Mutating a nanobody against Streptomyces pyridoxamine 5'-phosphate oxidase

The target, pyridoxamine 5'-phosphate oxidase from Streptomyces: MSDLVNEPGPAVRLRLAEEKNVWLCTVRPDGSAHVTPVWFVYQNSRWWIGSDQSSVKVRNIRKEPRVSLALEDGRFPVVAEGDALLIRDGFPREVVTAFEHKYGWDVSAPTRPGSKRVLLEVHVRRWLLAGTAQ

The starting binder, a nanobody (VHH): QLQLVESGGGLVQAGGSLRLSCTASGFTYTMGWFRQGPGKEREFVASIYLTIGIKYYADSVKGRFTISRDNAKNTLYLQMNSLKSEDTAVYYCAASFDATVLILEDVDYWGKGTRVTVSS

The site centred on a target strand running from Asp83 to Ile87, with further strand residues Glu121, His123 and Arg125 nearby. Helical Arg62 and Lys63 and the loop residues Glu64, Pro65, Arg88 and Asp89 completed it, surrounding a few nonpolar side chains with many charged ones.

At the start, binder Tyr49, Ile52, Ile54 and Tyr56 lay against the side chains of these strands, and binder Tyr29 rested on target Pro65. Binder residues 99 to 101 hydrogen-bonded to the backbone of target Leu86, while binder Asp98 and Asp106 paired with target arginines. Residues are numbered sequentially along each chain, without an antibody numbering scheme.

All structures and binding changes here came from a computer model's assessment of each variant's interface, and none was measured. Each variant was built on, and compared with, the best binder up to that point, called the working design.

1. The first variant combined Tyr29→Val and Asp98→Phe. Tyr29 had rested on target Pro65, and Asp98 had formed salt bridges with target Arg62 and Arg88. The pair was predicted to be damaging, so the starting binder remained the working design. No reliable bound structure emerged from which to read new contacts. Valine may have been too short to reach the proline, or phenylalanine too bulky beside the arginines, but the two effects could not be separated.

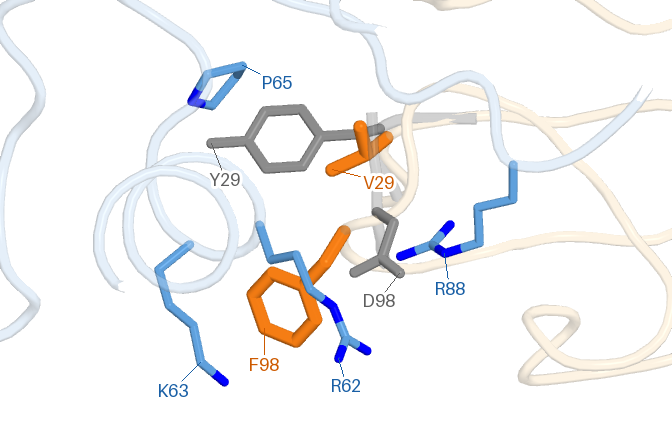
Asp98→Phe and Tyr29→Val overlaid on the earlier pose, with old side chains in gray, new ones in orange, and target Arg62, Lys63, Pro65 and Arg88 in blue. Throughout, dashed lines are the polar contacts of just the one model drawn; the text counts only contacts that most of the models share.

2. Next came Thr51→Met with Ile54→Val. Thr51 had only grazed target Asp83 and Arg125, whereas Ile54 had sat against target Leu85 and His123. This variant was predicted to be advantageous and became the working design. Met51 stayed as peripheral as the threonine, and Val54 kept the contact with His123 but no longer reached Leu85. Binder Tyr56 also stopped packing against target Glu121. These contacts did not explain the gain, and neither mutation could be credited alone.

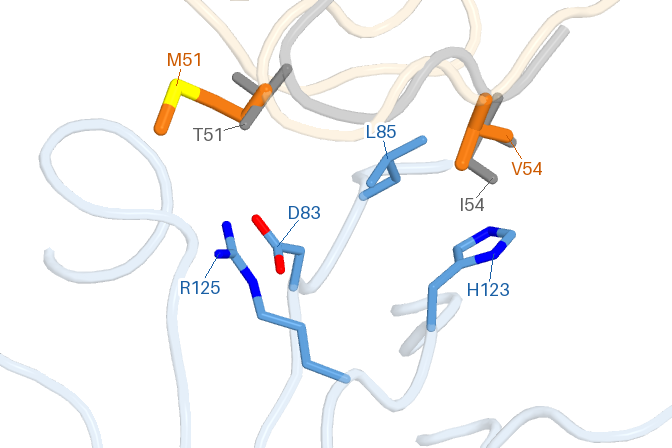
Ile54→Val and Thr51→Met beside target Asp83, Leu85, His123 and Arg125.

3. Thr100→Asp replaced a side chain that hydrogen-bonded to the backbone of target Leu86. It was predicted to be severely damaging and was dropped. The binder could no longer be placed with confidence. A threonine hydroxyl can donate a hydrogen bond and a charged aspartate side chain cannot, so the mutation may have broken that bond while pressing a charge against the strand.

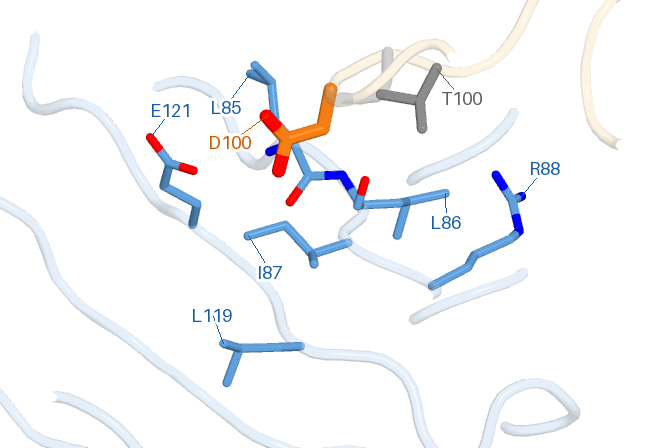
Thr100→Asp overlaid on the earlier pose, near target Leu85, Leu86, Ile87, Arg88 and Glu121.

4. Ala99→Tyr altered a residue that nestled against target Pro65 and Leu85 and shared a main-chain hydrogen bond with target Leu86. The change was predicted to be highly damaging, and alanine stayed. The model gave no dependable complex. Where two backbones approach closely enough to pair, there may be little space for a side chain, and the aromatic ring probably did not fit.

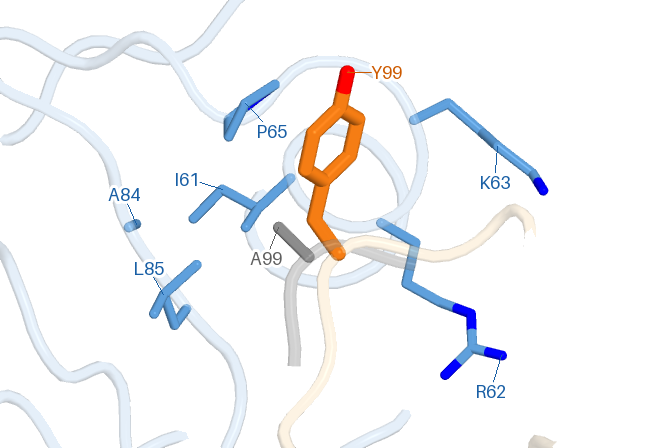
Ala99→Tyr among target Arg62, Pro65, Ala84 and Leu85.

5. Ile52→Val was paired with Tyr56→Trp. Ile52 had touched target Asp83 and His123, while Tyr56 had lain on target Leu85 and hydrogen-bonded to target Glu121 and His123. Predicted to be very damaging, the variant was set aside. Its bound position was uncertain. Tryptophan is larger than tyrosine and lacks its hydroxyl, and valine offers less packing surface than isoleucine, so either mutation could have been responsible.

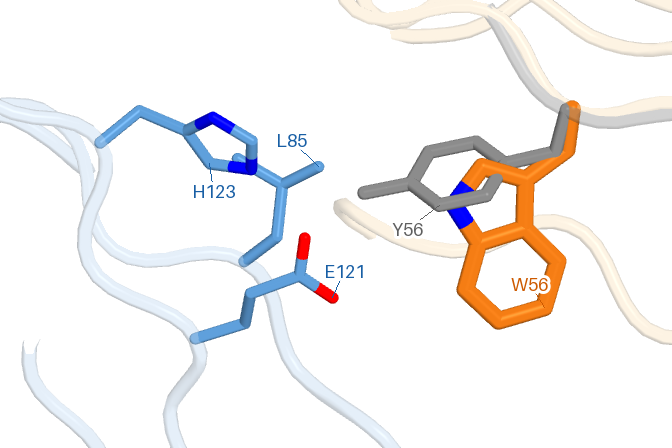
Tyr56→Trp overlaid on the earlier pose, with target Leu85, Glu121 and His123.

6. Val54→Glu and Asp106→Tyr were made together. Val54 had contacted target His123, and Asp106 had formed a salt bridge with target Arg88. The combination was predicted to be strongly damaging and was not kept. No trustworthy arrangement of the two proteins resulted. Tyrosine could not supply the charge that paired with the arginine, and glutamate brought a negative charge to an already acidic part of the site. Both were plausible costs.

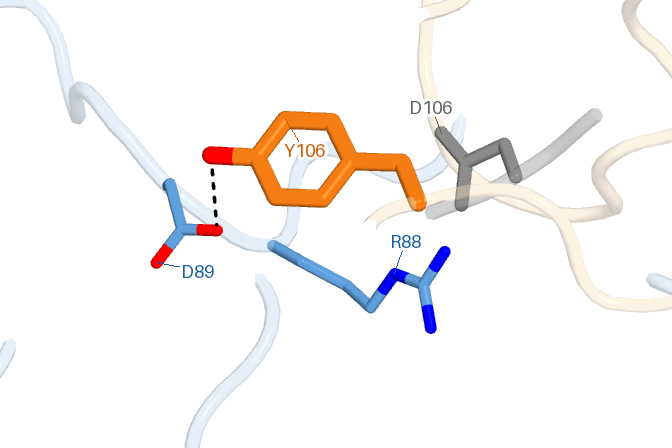
Asp106→Tyr beside target Arg88 and Asp89.

7. Asp98→Thr changed a residue that lay against target Arg62 and Leu86 and made salt bridges with target Arg62 and Arg88. The mutation was predicted to be tolerated, with essentially no change, and the working design kept its aspartate. Thr98 touched only Leu86, but binder Tyr56 gained packing against target Glu121, as did binder Ile103 against target Arg88. The salt bridges from position 98 therefore seemed dispensable, perhaps because the added packing made up for them.

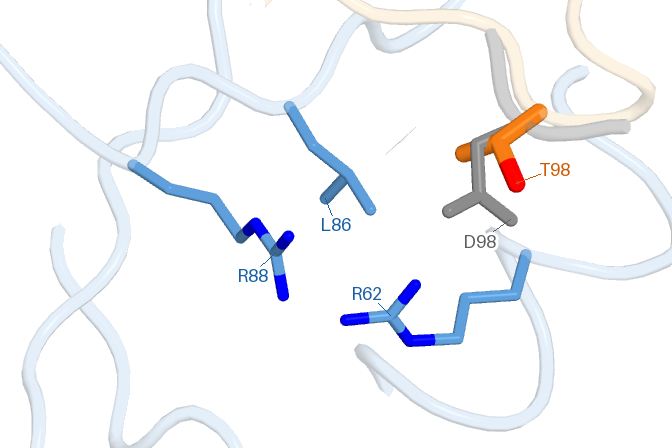
Asp98→Thr with target Arg62, Leu86 and Arg88.

8. This variant carried Tyr49→Phe and Val101→Ala. Tyr49 had packed against target Pro65, Asp83 and Leu85 and hydrogen-bonded to Asp83. Val101 had leaned on target Ile87 and made a main-chain hydrogen bond with target Leu86. Together the mutations were predicted to be severely damaging, and both were discarded. Without a reliable structure, the cause could only be inferred: the missing hydroxyl at position 49, reduced nonpolar cover for Ile87, or both.

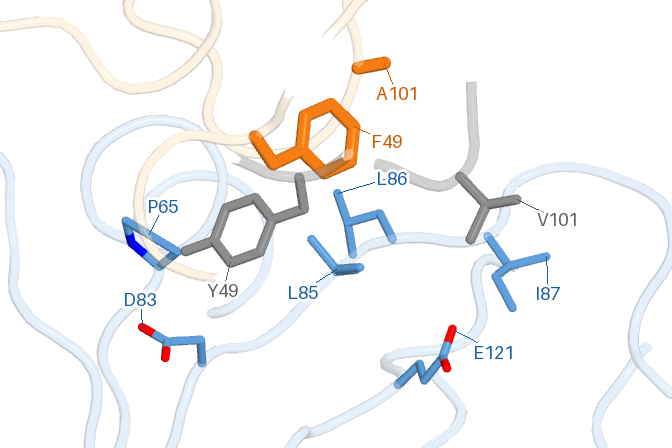
Tyr49→Phe and Val101→Ala near target Pro65, Asp83, Leu85, Leu86 and Ile87.

9. Ala99→Gly removed the methyl group beside target Pro65 and Leu85, at a residue whose backbone bonded to target Leu86. It was predicted to be highly damaging, so alanine was again retained. The model found no convincing placement. Glycine can form the same backbone bond, but it probably gave up packing and made the loop more flexible. Taken with the tyrosine variant, this suggested a space closely matched to alanine.

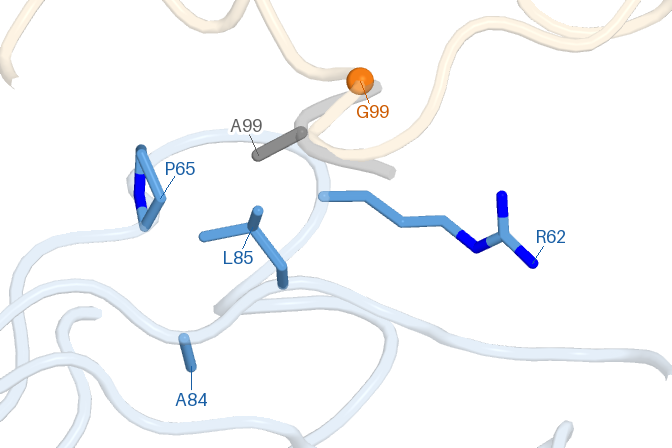
Ala99→Gly beside target Arg62, Pro65, Ala84 and Leu85.

10. Tyr49→Phe returned, now with Asp98→Asn. The tyrosine had covered target Pro65 and Leu85 and bonded to target Asp83, and the aspartate had paired with target Arg62 and Arg88. This pairing was predicted to be very damaging and was left behind. New contacts could not be assigned. Because threonine had been tolerated at position 98, suspicion fell mainly on Phe49, although this variant did not isolate it.

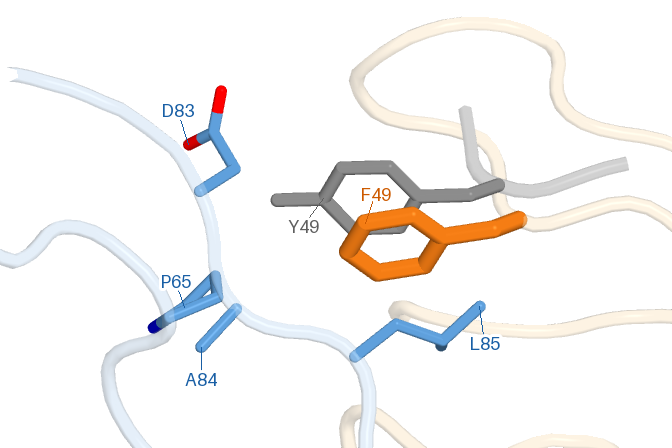
Tyr49→Phe with target Pro65, Asp83, Ala84 and Leu85.

11. Ile52→Ser put a small polar side chain where isoleucine had rested against target Asp83 and His123. The substitution was predicted to be strongly damaging, and Ile52 stayed. The complex was too uncertain to interpret. Even polar residues present surfaces for packing, such as the face of a histidine ring, and serine was probably too small to cover them.

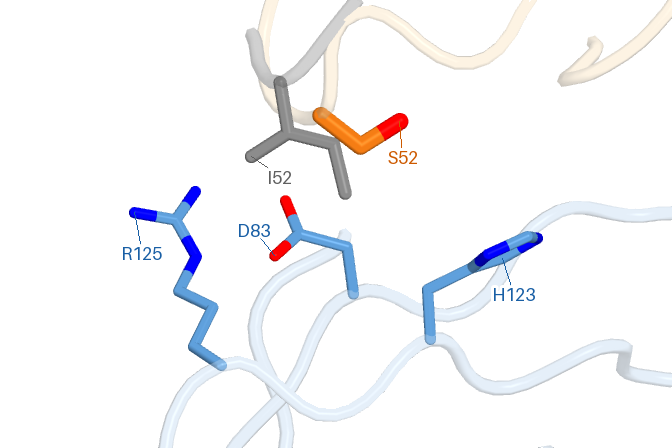
Ile52→Ser overlaid on the earlier pose, near target Asp83, His123 and Arg125.

12. Tyr29→Leu came with Ile103→Leu. In the working design, Tyr29 sat on target Pro65 and hydrogen-bonded to the backbone of target Lys63, while Ile103 merely brushed target Asp89. The variant, predicted to be severely damaging, was rejected. It yielded no well-defined complex. Position 29 seemed the likelier cause, since leucine has neither a flat ring to lay on proline nor a hydroxyl, but an effect at position 103 could not be excluded.

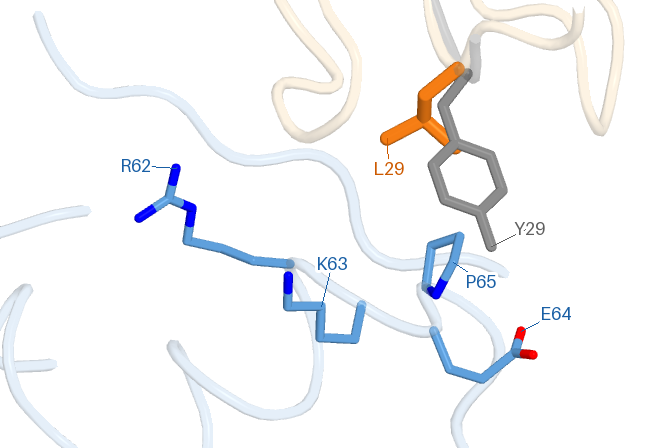
Tyr29→Leu overlaid on the earlier pose, with target Arg62, Lys63, Glu64 and Pro65.

13. Tyr49→Phe was then made alone, keeping the ring that met target Pro65, Asp83 and Leu85 and removing the hydroxyl that bonded to Asp83. It was predicted to be highly damaging, and tyrosine was kept. The binder had no dependable position on the target. With only an oxygen atom deleted, the lost hydrogen bond was the most likely reason. This mutation could also have accounted for variants 8 and 10, leaving the effects of their other mutations unknown.

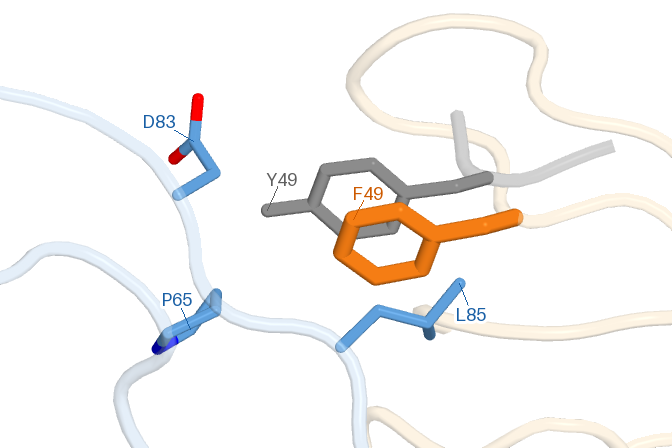
Tyr49→Phe beside target Pro65, Asp83 and Leu85.

14. Thr28→Ser and Lys55→Thr changed residues that had no consistent contact with the target. The pair was predicted to be advantageous, and both mutations joined Met51 and Val54 in the working design. Neither new residue engaged the target consistently, so direct contacts offered no explanation. They adjoined binder Tyr29 and Tyr56, respectively, and one or both may have helped to position a neighbour.

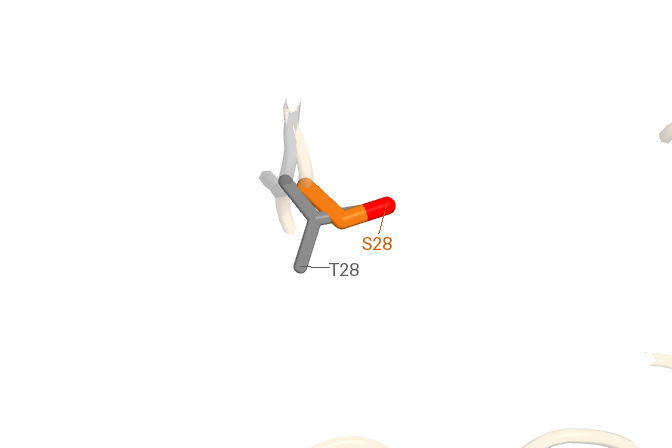
Thr28→Ser, with no target residue near enough to be drawn.

15. Ile52→Val was combined this time with Tyr56→Leu. Ile52 had contacted target Asp83 and His123. Tyr56 had packed against target Leu85 and Glu121 and hydrogen-bonded to Glu121 and His123. These mutations were predicted to be very damaging and were not carried forward. Val52 reached only His123, and Leu56 made no lasting contact. Binder Tyr49 lost its hold on target Pro65 and Asp83 and instead lay against target Ala84, bonding to its backbone, while binder Asp98 gained a salt bridge with target Lys63. The shorter side chains apparently let the interface shift, though their separate shares were unclear.

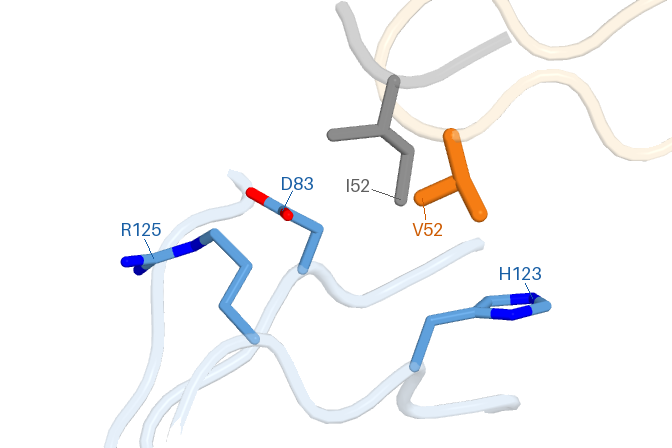
Ile52→Val near target Asp83, His123 and Arg125.

16. Tyr49→Pro and Tyr56→Phe replaced the tyrosines that lay on target Leu85. Tyr49 had also touched target Pro65 and bonded to target Asp83, and Tyr56 had bonded to target Glu121 and His123. The double mutation was predicted to be strongly damaging, leaving the working design unchanged. No credible bound structure was obtained. Loss of the hydroxyl at position 49 was probably sufficient, and proline may also have distorted the binder's backbone, so little could be concluded about Phe56.

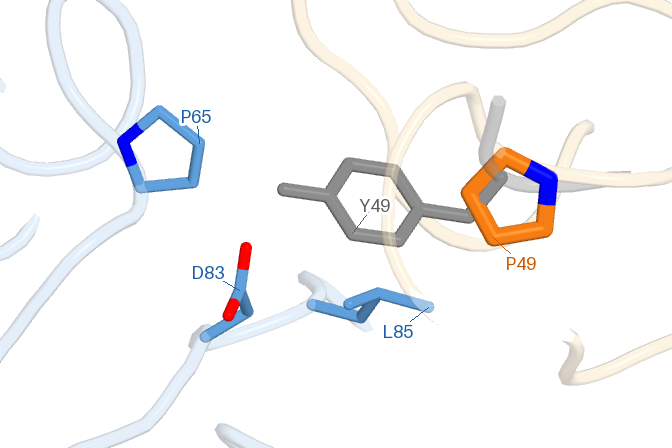
Tyr49→Pro overlaid on the earlier pose, with target Pro65, Asp83 and Leu85.

17. Asp106→Tyr, on its own, replaced a salt-bridge partner of target Arg88. It was predicted to be severely damaging, and aspartate remained. The model could not settle on a complex. The lost charge pair was a likely cause, although the bulk of tyrosine may have contributed. This result was enough to explain variant 6, which therefore said little about glutamate at position 54.

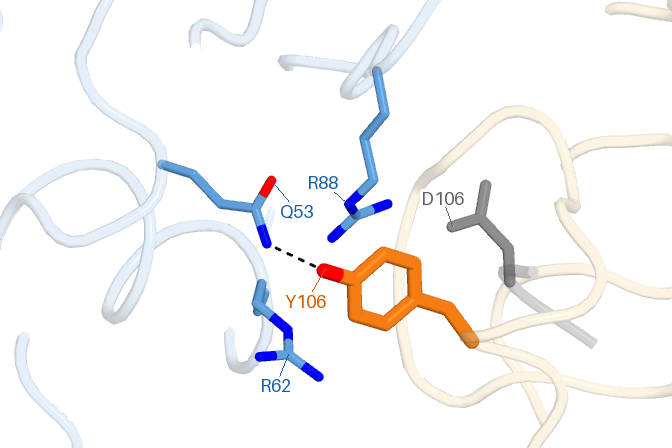
Asp106→Tyr with target Gln53, Arg62 and Arg88.

18. Phe97→Thr exchanged an aromatic side chain that only skimmed target Arg62 for a small polar one. The mutation was predicted to be advantageous and entered the working design. Thr97 made the same glancing contact, so the contacts did not account for the improvement. Threonine favours an extended backbone and may have helped to shape the adjoining binder residues 98 to 101 for pairing with the target strand.

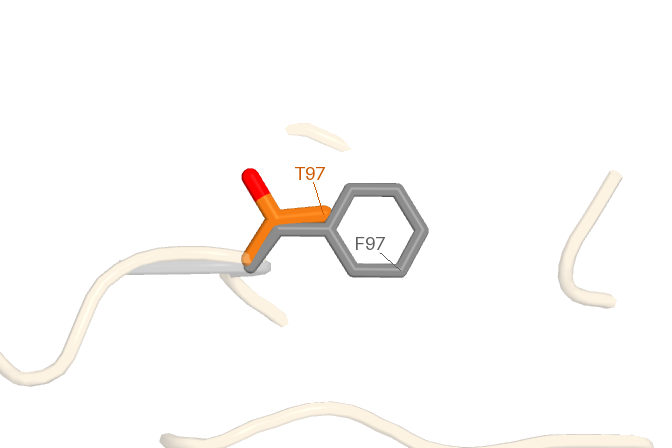
Phe97→Thr, with no target residue close enough to be shown.

The best design overall carried Thr28→Ser, Thr51→Met, Ile54→Val, Lys55→Thr and Phe97→Thr. Together they were predicted to be highly advantageous relative to the start, and the interface was modelled with confidence.

Its sequence: QLQLVESGGGLVQAGGSLRLSCTASGFSYTMGWFRQGPGKEREFVASIYLMIGVTYYADSVKGRFTISRDNAKNTLYLQMNSLKSEDTAVYYCAASTDATVLILEDVDYWGKGTRVTVSS

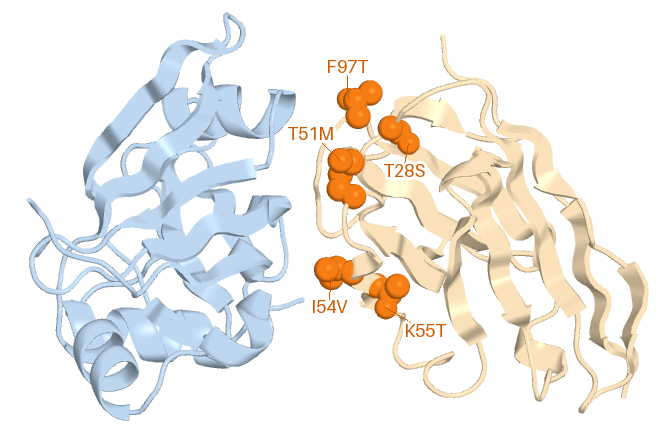
The whole final complex, with the target in pale blue, the binder in pale orange and the side chains that differ from the start as orange spheres.

Against this target, the predictions favoured a binder that paired its backbone with target Leu86 through positions 99 to 101. Position 99 called for alanine, with both glycine and tyrosine disfavoured, and position 100 for the neutral hydroxyl of threonine over aspartate. Binder Val101 covered target Ile87, although it was never changed alone.

Over the strand side chains, the clearest preference was for binder Tyr49, with its ring on target Pro65 and Leu85 and its hydroxyl on target Asp83. Position 52 favoured the nonpolar bulk of isoleucine over serine. Binder Tyr56, reaching target Glu121 and His123, and binder Tyr29, on target Pro65, also appeared worth keeping, though that evidence came only from paired mutations. Among the binder's acidic residues, Asp106 opposite target Arg88 was strongly preferred to tyrosine, whereas Asp98 could give way to threonine.

The predictions thus argued against removing hydrogen-bonding hydroxyls, resizing closely packed side chains or placing a charge against the target's backbone. They favoured preserving that core and varying its margins, where the advantageous variants had changed binder positions 28, 51, 54, 55 and 97.